# Residue replacements in a nanobody against a bacterial ester cyclase

Target, a bacterial ester cyclase: MNTQLDEHAARRIITPFYDLFSAKRRDFDKGLAVLADDWRSYYNNDDYLGKEHTATFLRRLFNLIPDIDVEIRQLFVNGEFVTVRSALTGTPSDTFMGVPYGGRSFNIMTIDIHQIRDGKIVALYHAENWATAIEQLSATSGDDPIRV

Starting nanobody, numbered sequentially along the chain: QVQLVESGGGLVQAGGSLRLSCAASGFRVSRFYMAWFRRAPGKEREFVAAIDGFISLTYYADSVKGRFTISRDHAKNTVSLQMNSLRPEDTAVYYCAARSPLYAPNDDESKFKYWGQGTRVTVSA

Every structure and effect described here comes from computational prediction, and none was measured.

## Trial 1

Changing the nanobody from I to V at position 55 and R to V at position 99 left predicted affinity about the same. In CDR2, valine kept isoleucine's contacts with target F57, R60 and L61 but fell short of L64 and F96. In CDR3, the salt bridge from R99 to target D47 disappeared, while binder K111 formed one instead, perhaps compensating. The starting design remained the parent, the best sequence so far and the basis for the next trial.

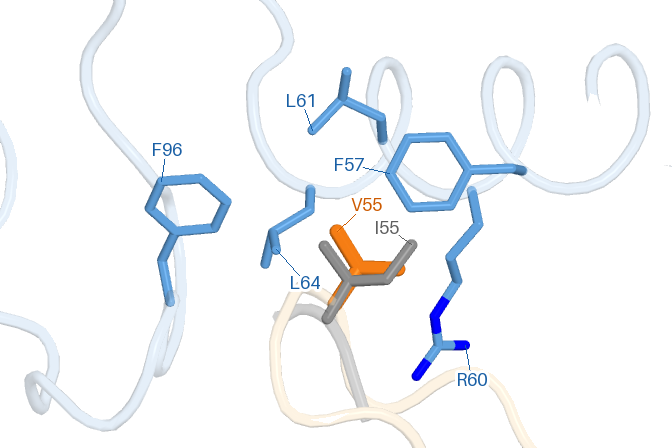
I to V at position 55, with the old side chain gray, the new one orange, and target F57, R60, L61, L64 and F96 blue. Only one of the repeated predictions is pictured each time, with dashes for its possible hydrogen bonds; only those that persist from model to model count as bonds in the text.

## Trial 2

The replacement of R to Q at position 31, in CDR1, was predicted to be harmless but brought no gain. Arginine had only grazed the target, whereas glutamine hydrogen-bonded to the backbone of target M97. Binder Y103, however, lost its hydrogen bonds to target E128 and W130, a possible offset. The parent was kept.

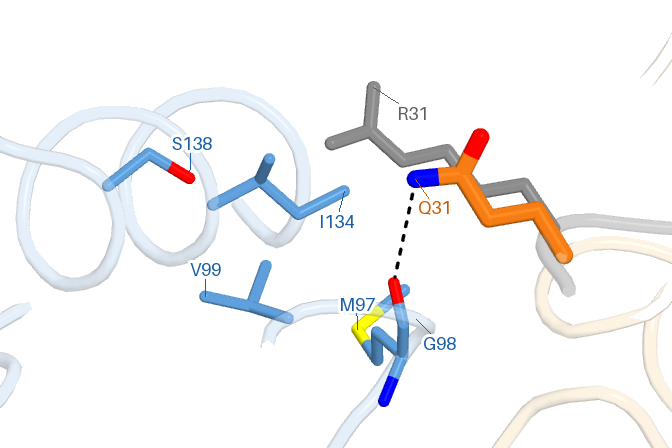
R to Q at position 31, near target M97, G98, V99, I134 and S138.

## Trial 3

With Y to M at position 103, in CDR3, the modelled interaction hardly changed in strength. Methionine gave up tyrosine's hydrogen bonds to target E128 and W130 and its contact with H126. It still lay against target Y43 and F57, reached L49 and added a backbone hydrogen bond to Y43. These contacts apparently made up the difference, but the replacement was not adopted.

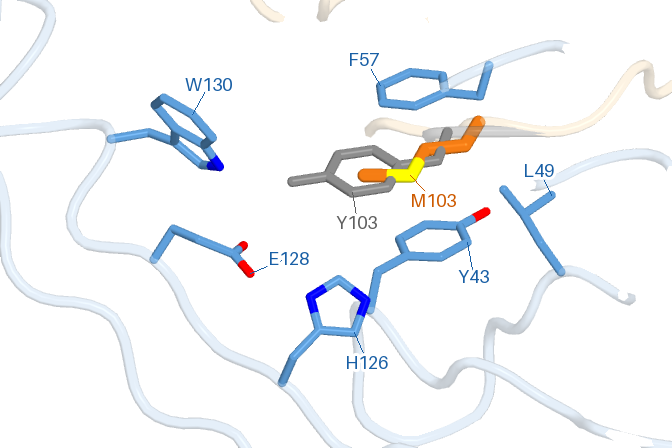
Y to M at position 103, among target Y43, L49, F57, H126, E128 and W130.

## Trial 4

F to M at position 54, in CDR2, was predicted to boost binding. Methionine preserved phenylalanine's contacts with target M97 and W130, including the main-chain hydrogen bond to M97, and also reached F57 and F96. A flexible chain may fit this hydrophobic cluster better than a rigid ring. Elsewhere, binder K111 paired with target D47, and binder Y103 lost its hydrogen bonds. This design became the parent.

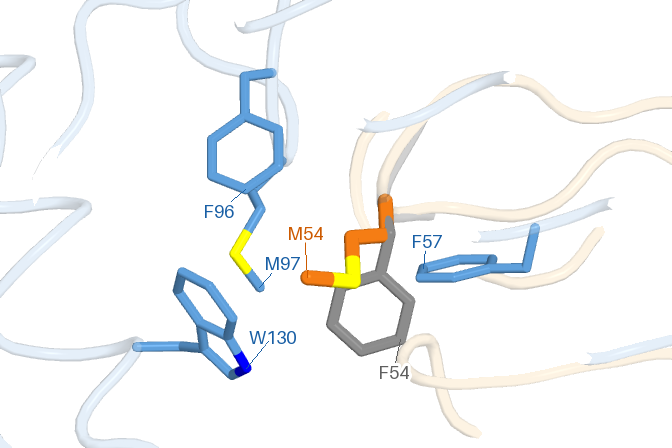
F to M at position 54, with target F57, F96, M97 and W130.

## Trial 5

After I to V at position 55 and P to S at position 101, predicted affinity was higher. Valine again lost touch with target L64 and F96, while serine, in CDR3, brushed target Y43 where proline had made no lasting contact. Binder Y59 gained packing and a hydrogen bond with target H53, and framework H74 met target T95, although binder M54 lost its main-chain hydrogen bond. Removing proline may have let the nanobody settle differently, but neither replacement was tested alone. Both were carried forward.

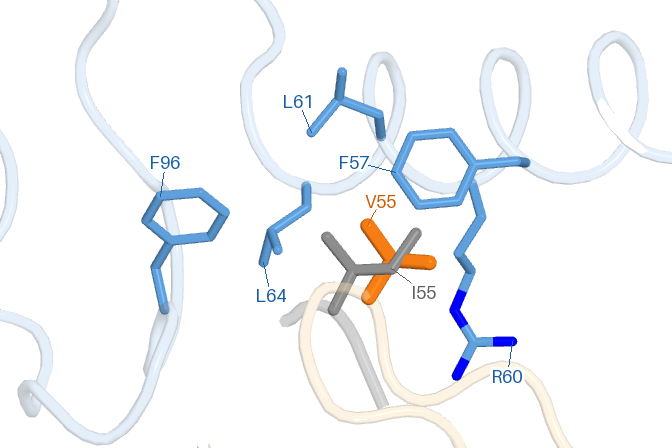
I to V at position 55, beside target F57, R60, L61, L64 and F96.

## Trial 6

A to S at position 104, in CDR3, was neither favored nor disfavored by the calculation. Both small residues merely skimmed target Y43, so the added hydroxyl had no evident partner. Binder Y59 let go of target H53 without apparent cost. The parent retained alanine.

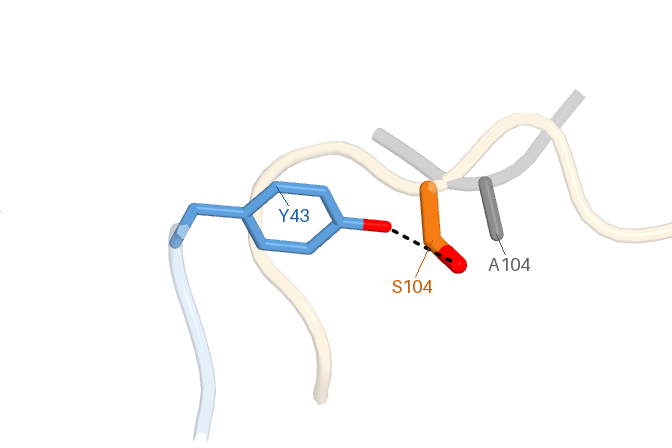
A to S at position 104, next to target Y43.

## Trial 7

Combining G to L at position 53, M to F at position 54 and L to Y at position 57 made the modelled interaction much weaker. Within CDR2, L53 rested against target M97, and F54 kept methionine's partners. Y57 held only target R60, losing leucine's contacts with T56 and F57, and binder Y59 separated from target H53. Lost helix packing and the reversal of trial 4 may both have contributed. The set was discarded.

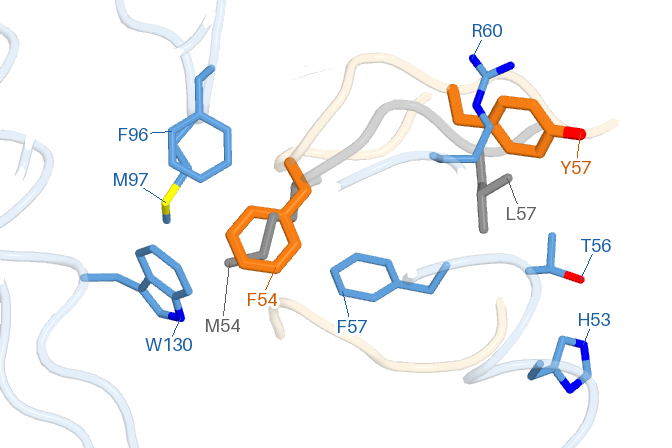
M to F at position 54 and L to Y at position 57, with target H53, T56, F57, R60, F96, M97 and W130.

## Trial 8

R to T at position 31, G to A at position 53 and P to V at position 105 were together favored by the calculation. Locally, little changed: T31 met target I134 more lightly than arginine had, A53 stayed at the edge of target M97, and V105 took over proline's contact with target H53. Binder Y103 left target L49 and regained H126 and its hydrogen bonds to E128 and W130. The benefit may therefore have been indirect, through loop shape, and could not be assigned to one replacement. All three entered the parent.

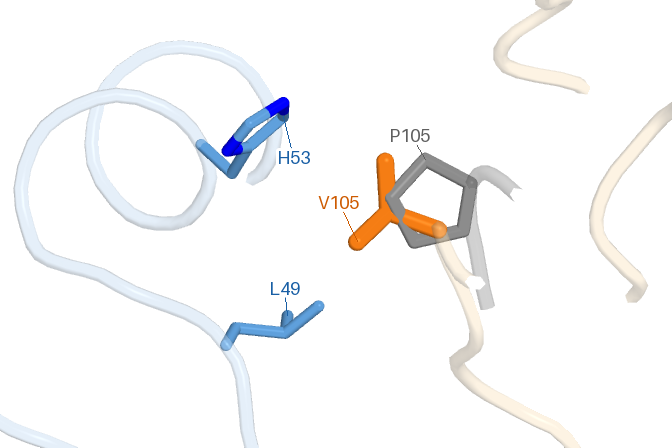
P to V at position 105, near target L49 and H53.

## Trial 9

N to S at position 106 had no appreciable effect on predicted affinity. Neither residue at this CDR3 position made a persistent contact with the target, which probably explained the tolerance. The parent stood.

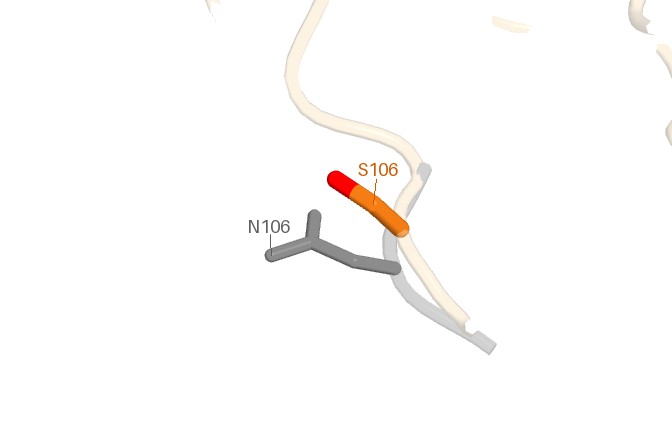
N to S at position 106, with no target residue close enough to show.

## Trial 10

Y to R at position 33, L to I at position 57 and R to V at position 99 were predicted to diminish binding sharply. Position 33, in CDR1, had no stable target contact before or after, and isoleucine kept leucine's partners. The salt bridge from binder R99 to target D47 vanished, as did the backbone hydrogen bond from binder V55 to target R60. Because valine at 99 had been tolerated in trial 1, the lost salt bridge was an uncertain explanation. None was retained.

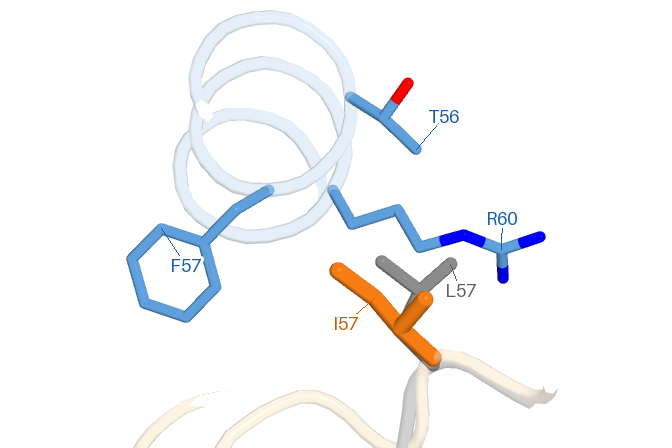
L to I at position 57, against target T56, F57 and R60.

## Trial 11

With S to G at position 56 and A to S at position 104, predicted affinity was lower. The contacts explained little: position 56 stayed marginally in touch with target R60, and position 104 lost only a faint contact with target L49. Since serine at 104 had been harmless in an earlier parent, glycine may have been responsible, perhaps by loosening CDR2. The pair was dropped.

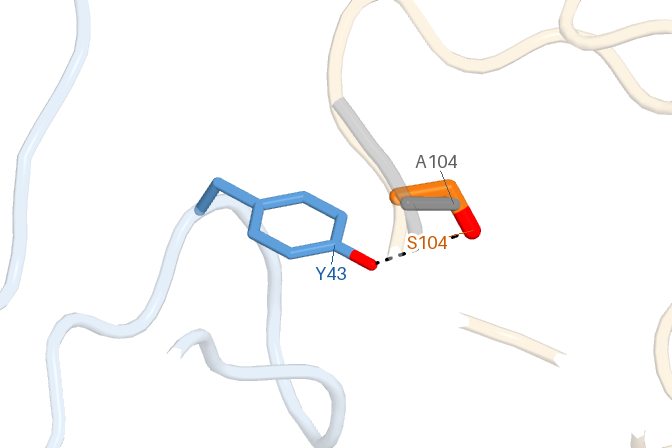
A to S at position 104, beside target Y43.

## Trial 12

M to Y at position 54, R to E at position 99 and Y to R at position 103 were strongly disfavored by the calculation. Y54 lacked methionine's contact with target F96, and E99 exchanged the salt bridge to target D47 for a potentially repulsive charge. R103 paired with target E128 but abandoned F57, H126 and W130, while binder L102 lost target M97 and W130. The new salt bridge apparently could not repay these losses, and the parent was unchanged.

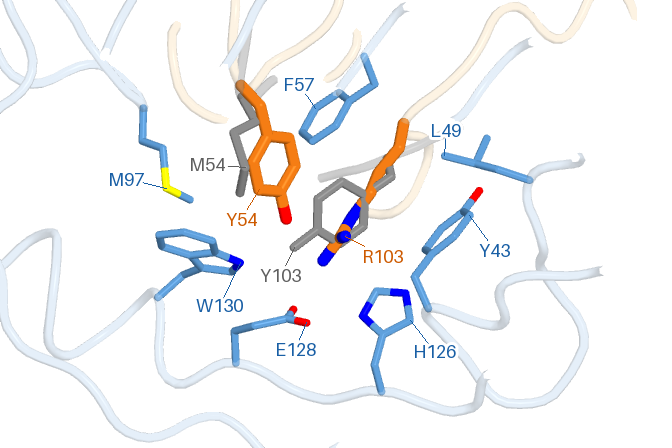
Y to R at position 103 and M to Y at position 54, with target Y43, F57, M97, H126, E128 and W130.

## Trial 13

Pairing L to I at position 57 with A to S at position 104 weakened the modelled interaction. The contacts gave no clear reason, as I57 still met target T56, F57 and R60, and S104 still grazed target Y43 and L49. Isoleucine branches closer to the backbone than leucine and may sit less comfortably against this helix. Neither replacement was kept.

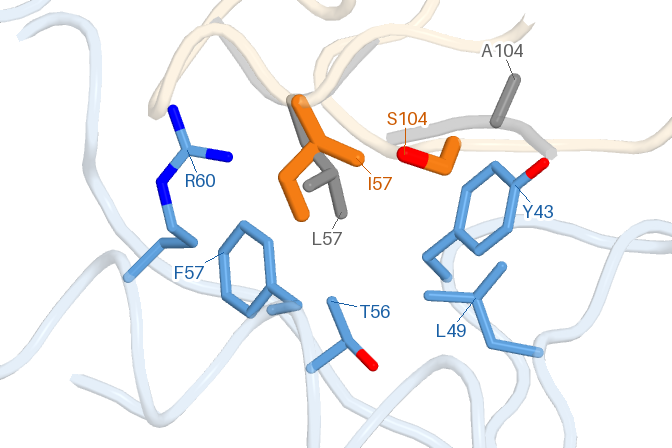
L to I at position 57 and A to S at position 104, with target Y43, L49, T56, F57 and R60.

## Trial 14

V to M at position 105 was predicted to be neutral. The longer side chain leaned on target H53 just as valine had and found no further partner, suggesting that extra reach offered little here. Valine stayed in the parent.

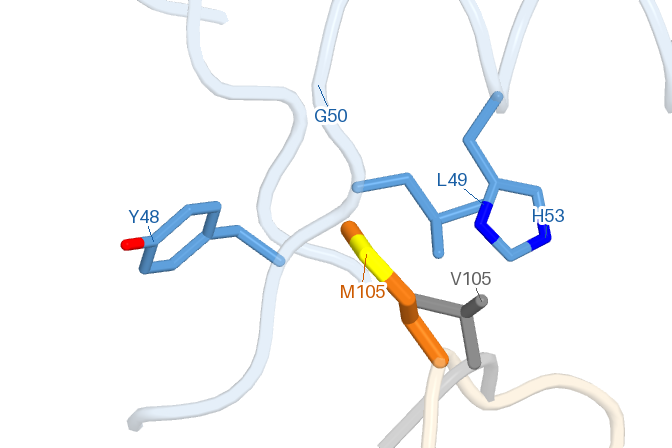
V to M at position 105, near target Y48, L49, G50 and H53.

## Trial 15

M to L at position 54, S to G at position 56 and L to I at position 57 were jointly predicted to be harmful. Each of these CDR2 positions kept its target partners. Farther away, binder H74 lost target T95, and binder Y103 lost target H126 and its hydrogen bond to E128. Altered branching or flexibility may have shifted the nanobody, though the individual effects could not be separated. The parent was retained.

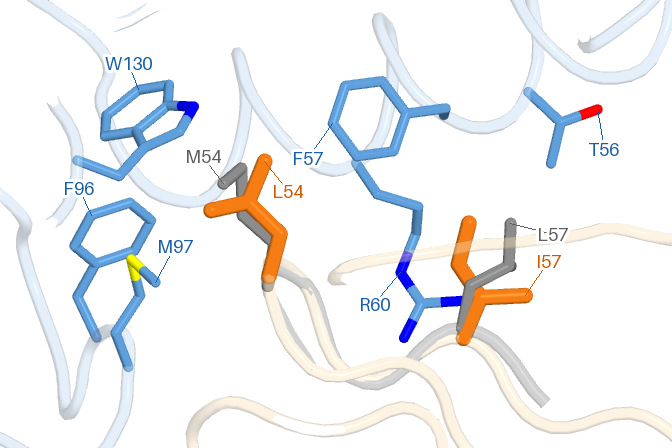
M to L at position 54 and L to I at position 57, with target T56, F57, R60, F96, M97 and W130.

## Trial 16

L to I at position 57 with D to T at position 107 lowered predicted affinity. Position 107, in CDR3, made no lasting target contact in either form, and position 57 kept its neighbors, so the contacts left the decline unexplained. Isoleucine at 57 had accompanied a loss each time it appeared, making it a plausible cause, although it was never tested alone. Both replacements were set aside.

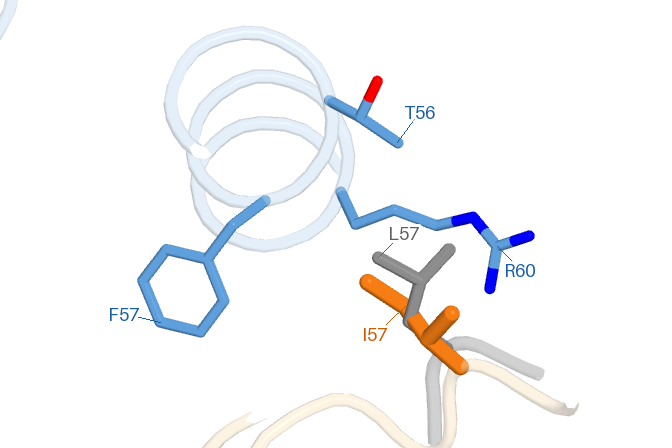
L to I at position 57, alongside target T56, F57 and R60.

## Trial 17

On its own, M to Y at position 54 made the modelled interaction far weaker. Tyrosine kept methionine's packing partners and even hydrogen-bonded to target W130 and the M97 backbone. Yet binder Y103 lost its own hydrogen bond to W130, and binder H74 left target T95. The bulky, polar-tipped ring probably suited this hydrophobic cluster poorly, which could also account for much of trial 12. Methionine was kept.

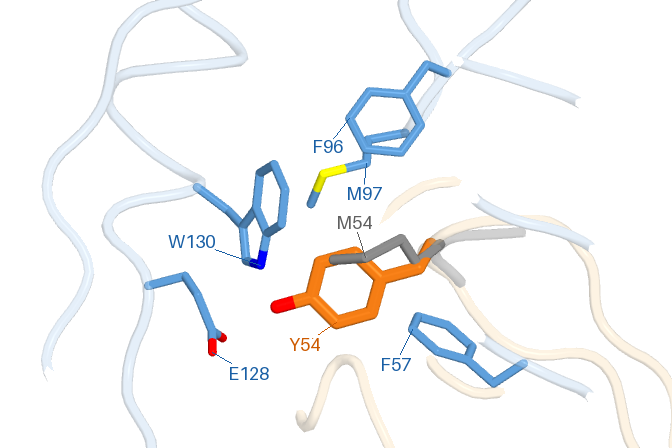
M to Y at position 54, among target F57, F96, M97, E128 and W130.

## Trial 18

V to W at position 105 left predicted affinity essentially level. Tryptophan maintained the packing against target H53 and added a hydrogen bond to it, while binder Y103 lost its hydrogen bond to target W130. The gain and loss may have cancelled, and the parent remained in place.

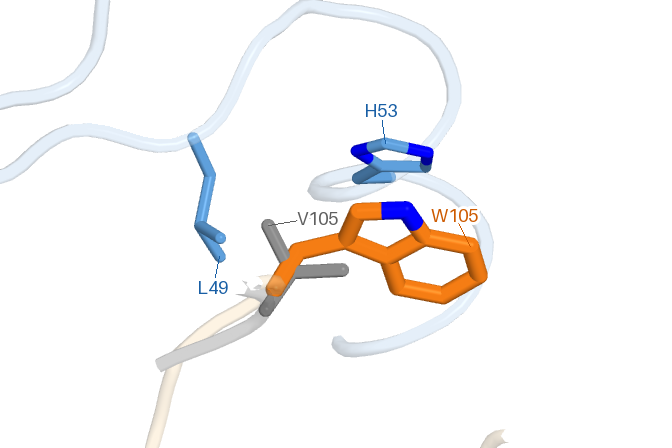
V to W at position 105, beside target L49 and H53.

## The final design

The best design came from trial 8, and its predicted affinity was far higher than that of the starting nanobody. It carried T31, A53, M54, V55, S101 and V105, and its interface was modelled with confidence.

Final sequence: QVQLVESGGGLVQAGGSLRLSCAASGFRVSTFYMAWFRRAPGKEREFVAAIDAMVSLTYYADSVKGRFTISRDHAKNTVSLQMNSLRPEDTAVYYCAARSSLYAVNDDESKFKYWGQGTRVTVSA

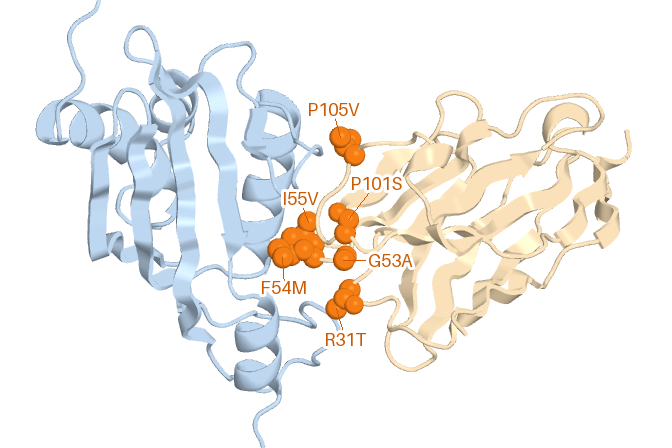
The final complex, with the target pale blue, the nanobody pale orange and side chains that differ from the start as orange spheres.

## What this target wants from a binder

The predictions favored a hydrophobic CDR2 of well-matched shape. Flexible methionine at 54 fitted among target F57, F96, M97 and W130, and was the only replacement to help in isolation. Valine or isoleucine served at 55, against target F57, R60 and L61, while leucine at 57 covered target T56, F57 and R60.

In CDR3, the favored design placed L102 against target M97 and W130, and Y103 against target Y43, F57 and H126 with hydrogen bonds to E128 and W130, although methionine at 103 was tolerated in the starting design. The positive side chains of binder R99 and K111 paired with target D47. Position 105 accepted valine, methionine or tryptophan against target H53, and framework H74 rested on target T95 and G98.

The calculation disfavored aromatic rings at 54, especially tyrosine. Evidence from combined replacements also argued, less firmly, against isoleucine or tyrosine at 57, glycine at 56, and glutamate at 99 together with arginine at 103. An added hydrogen bond or salt bridge was no assurance of higher predicted affinity, and the fit of the nonpolar side chains appeared to matter more.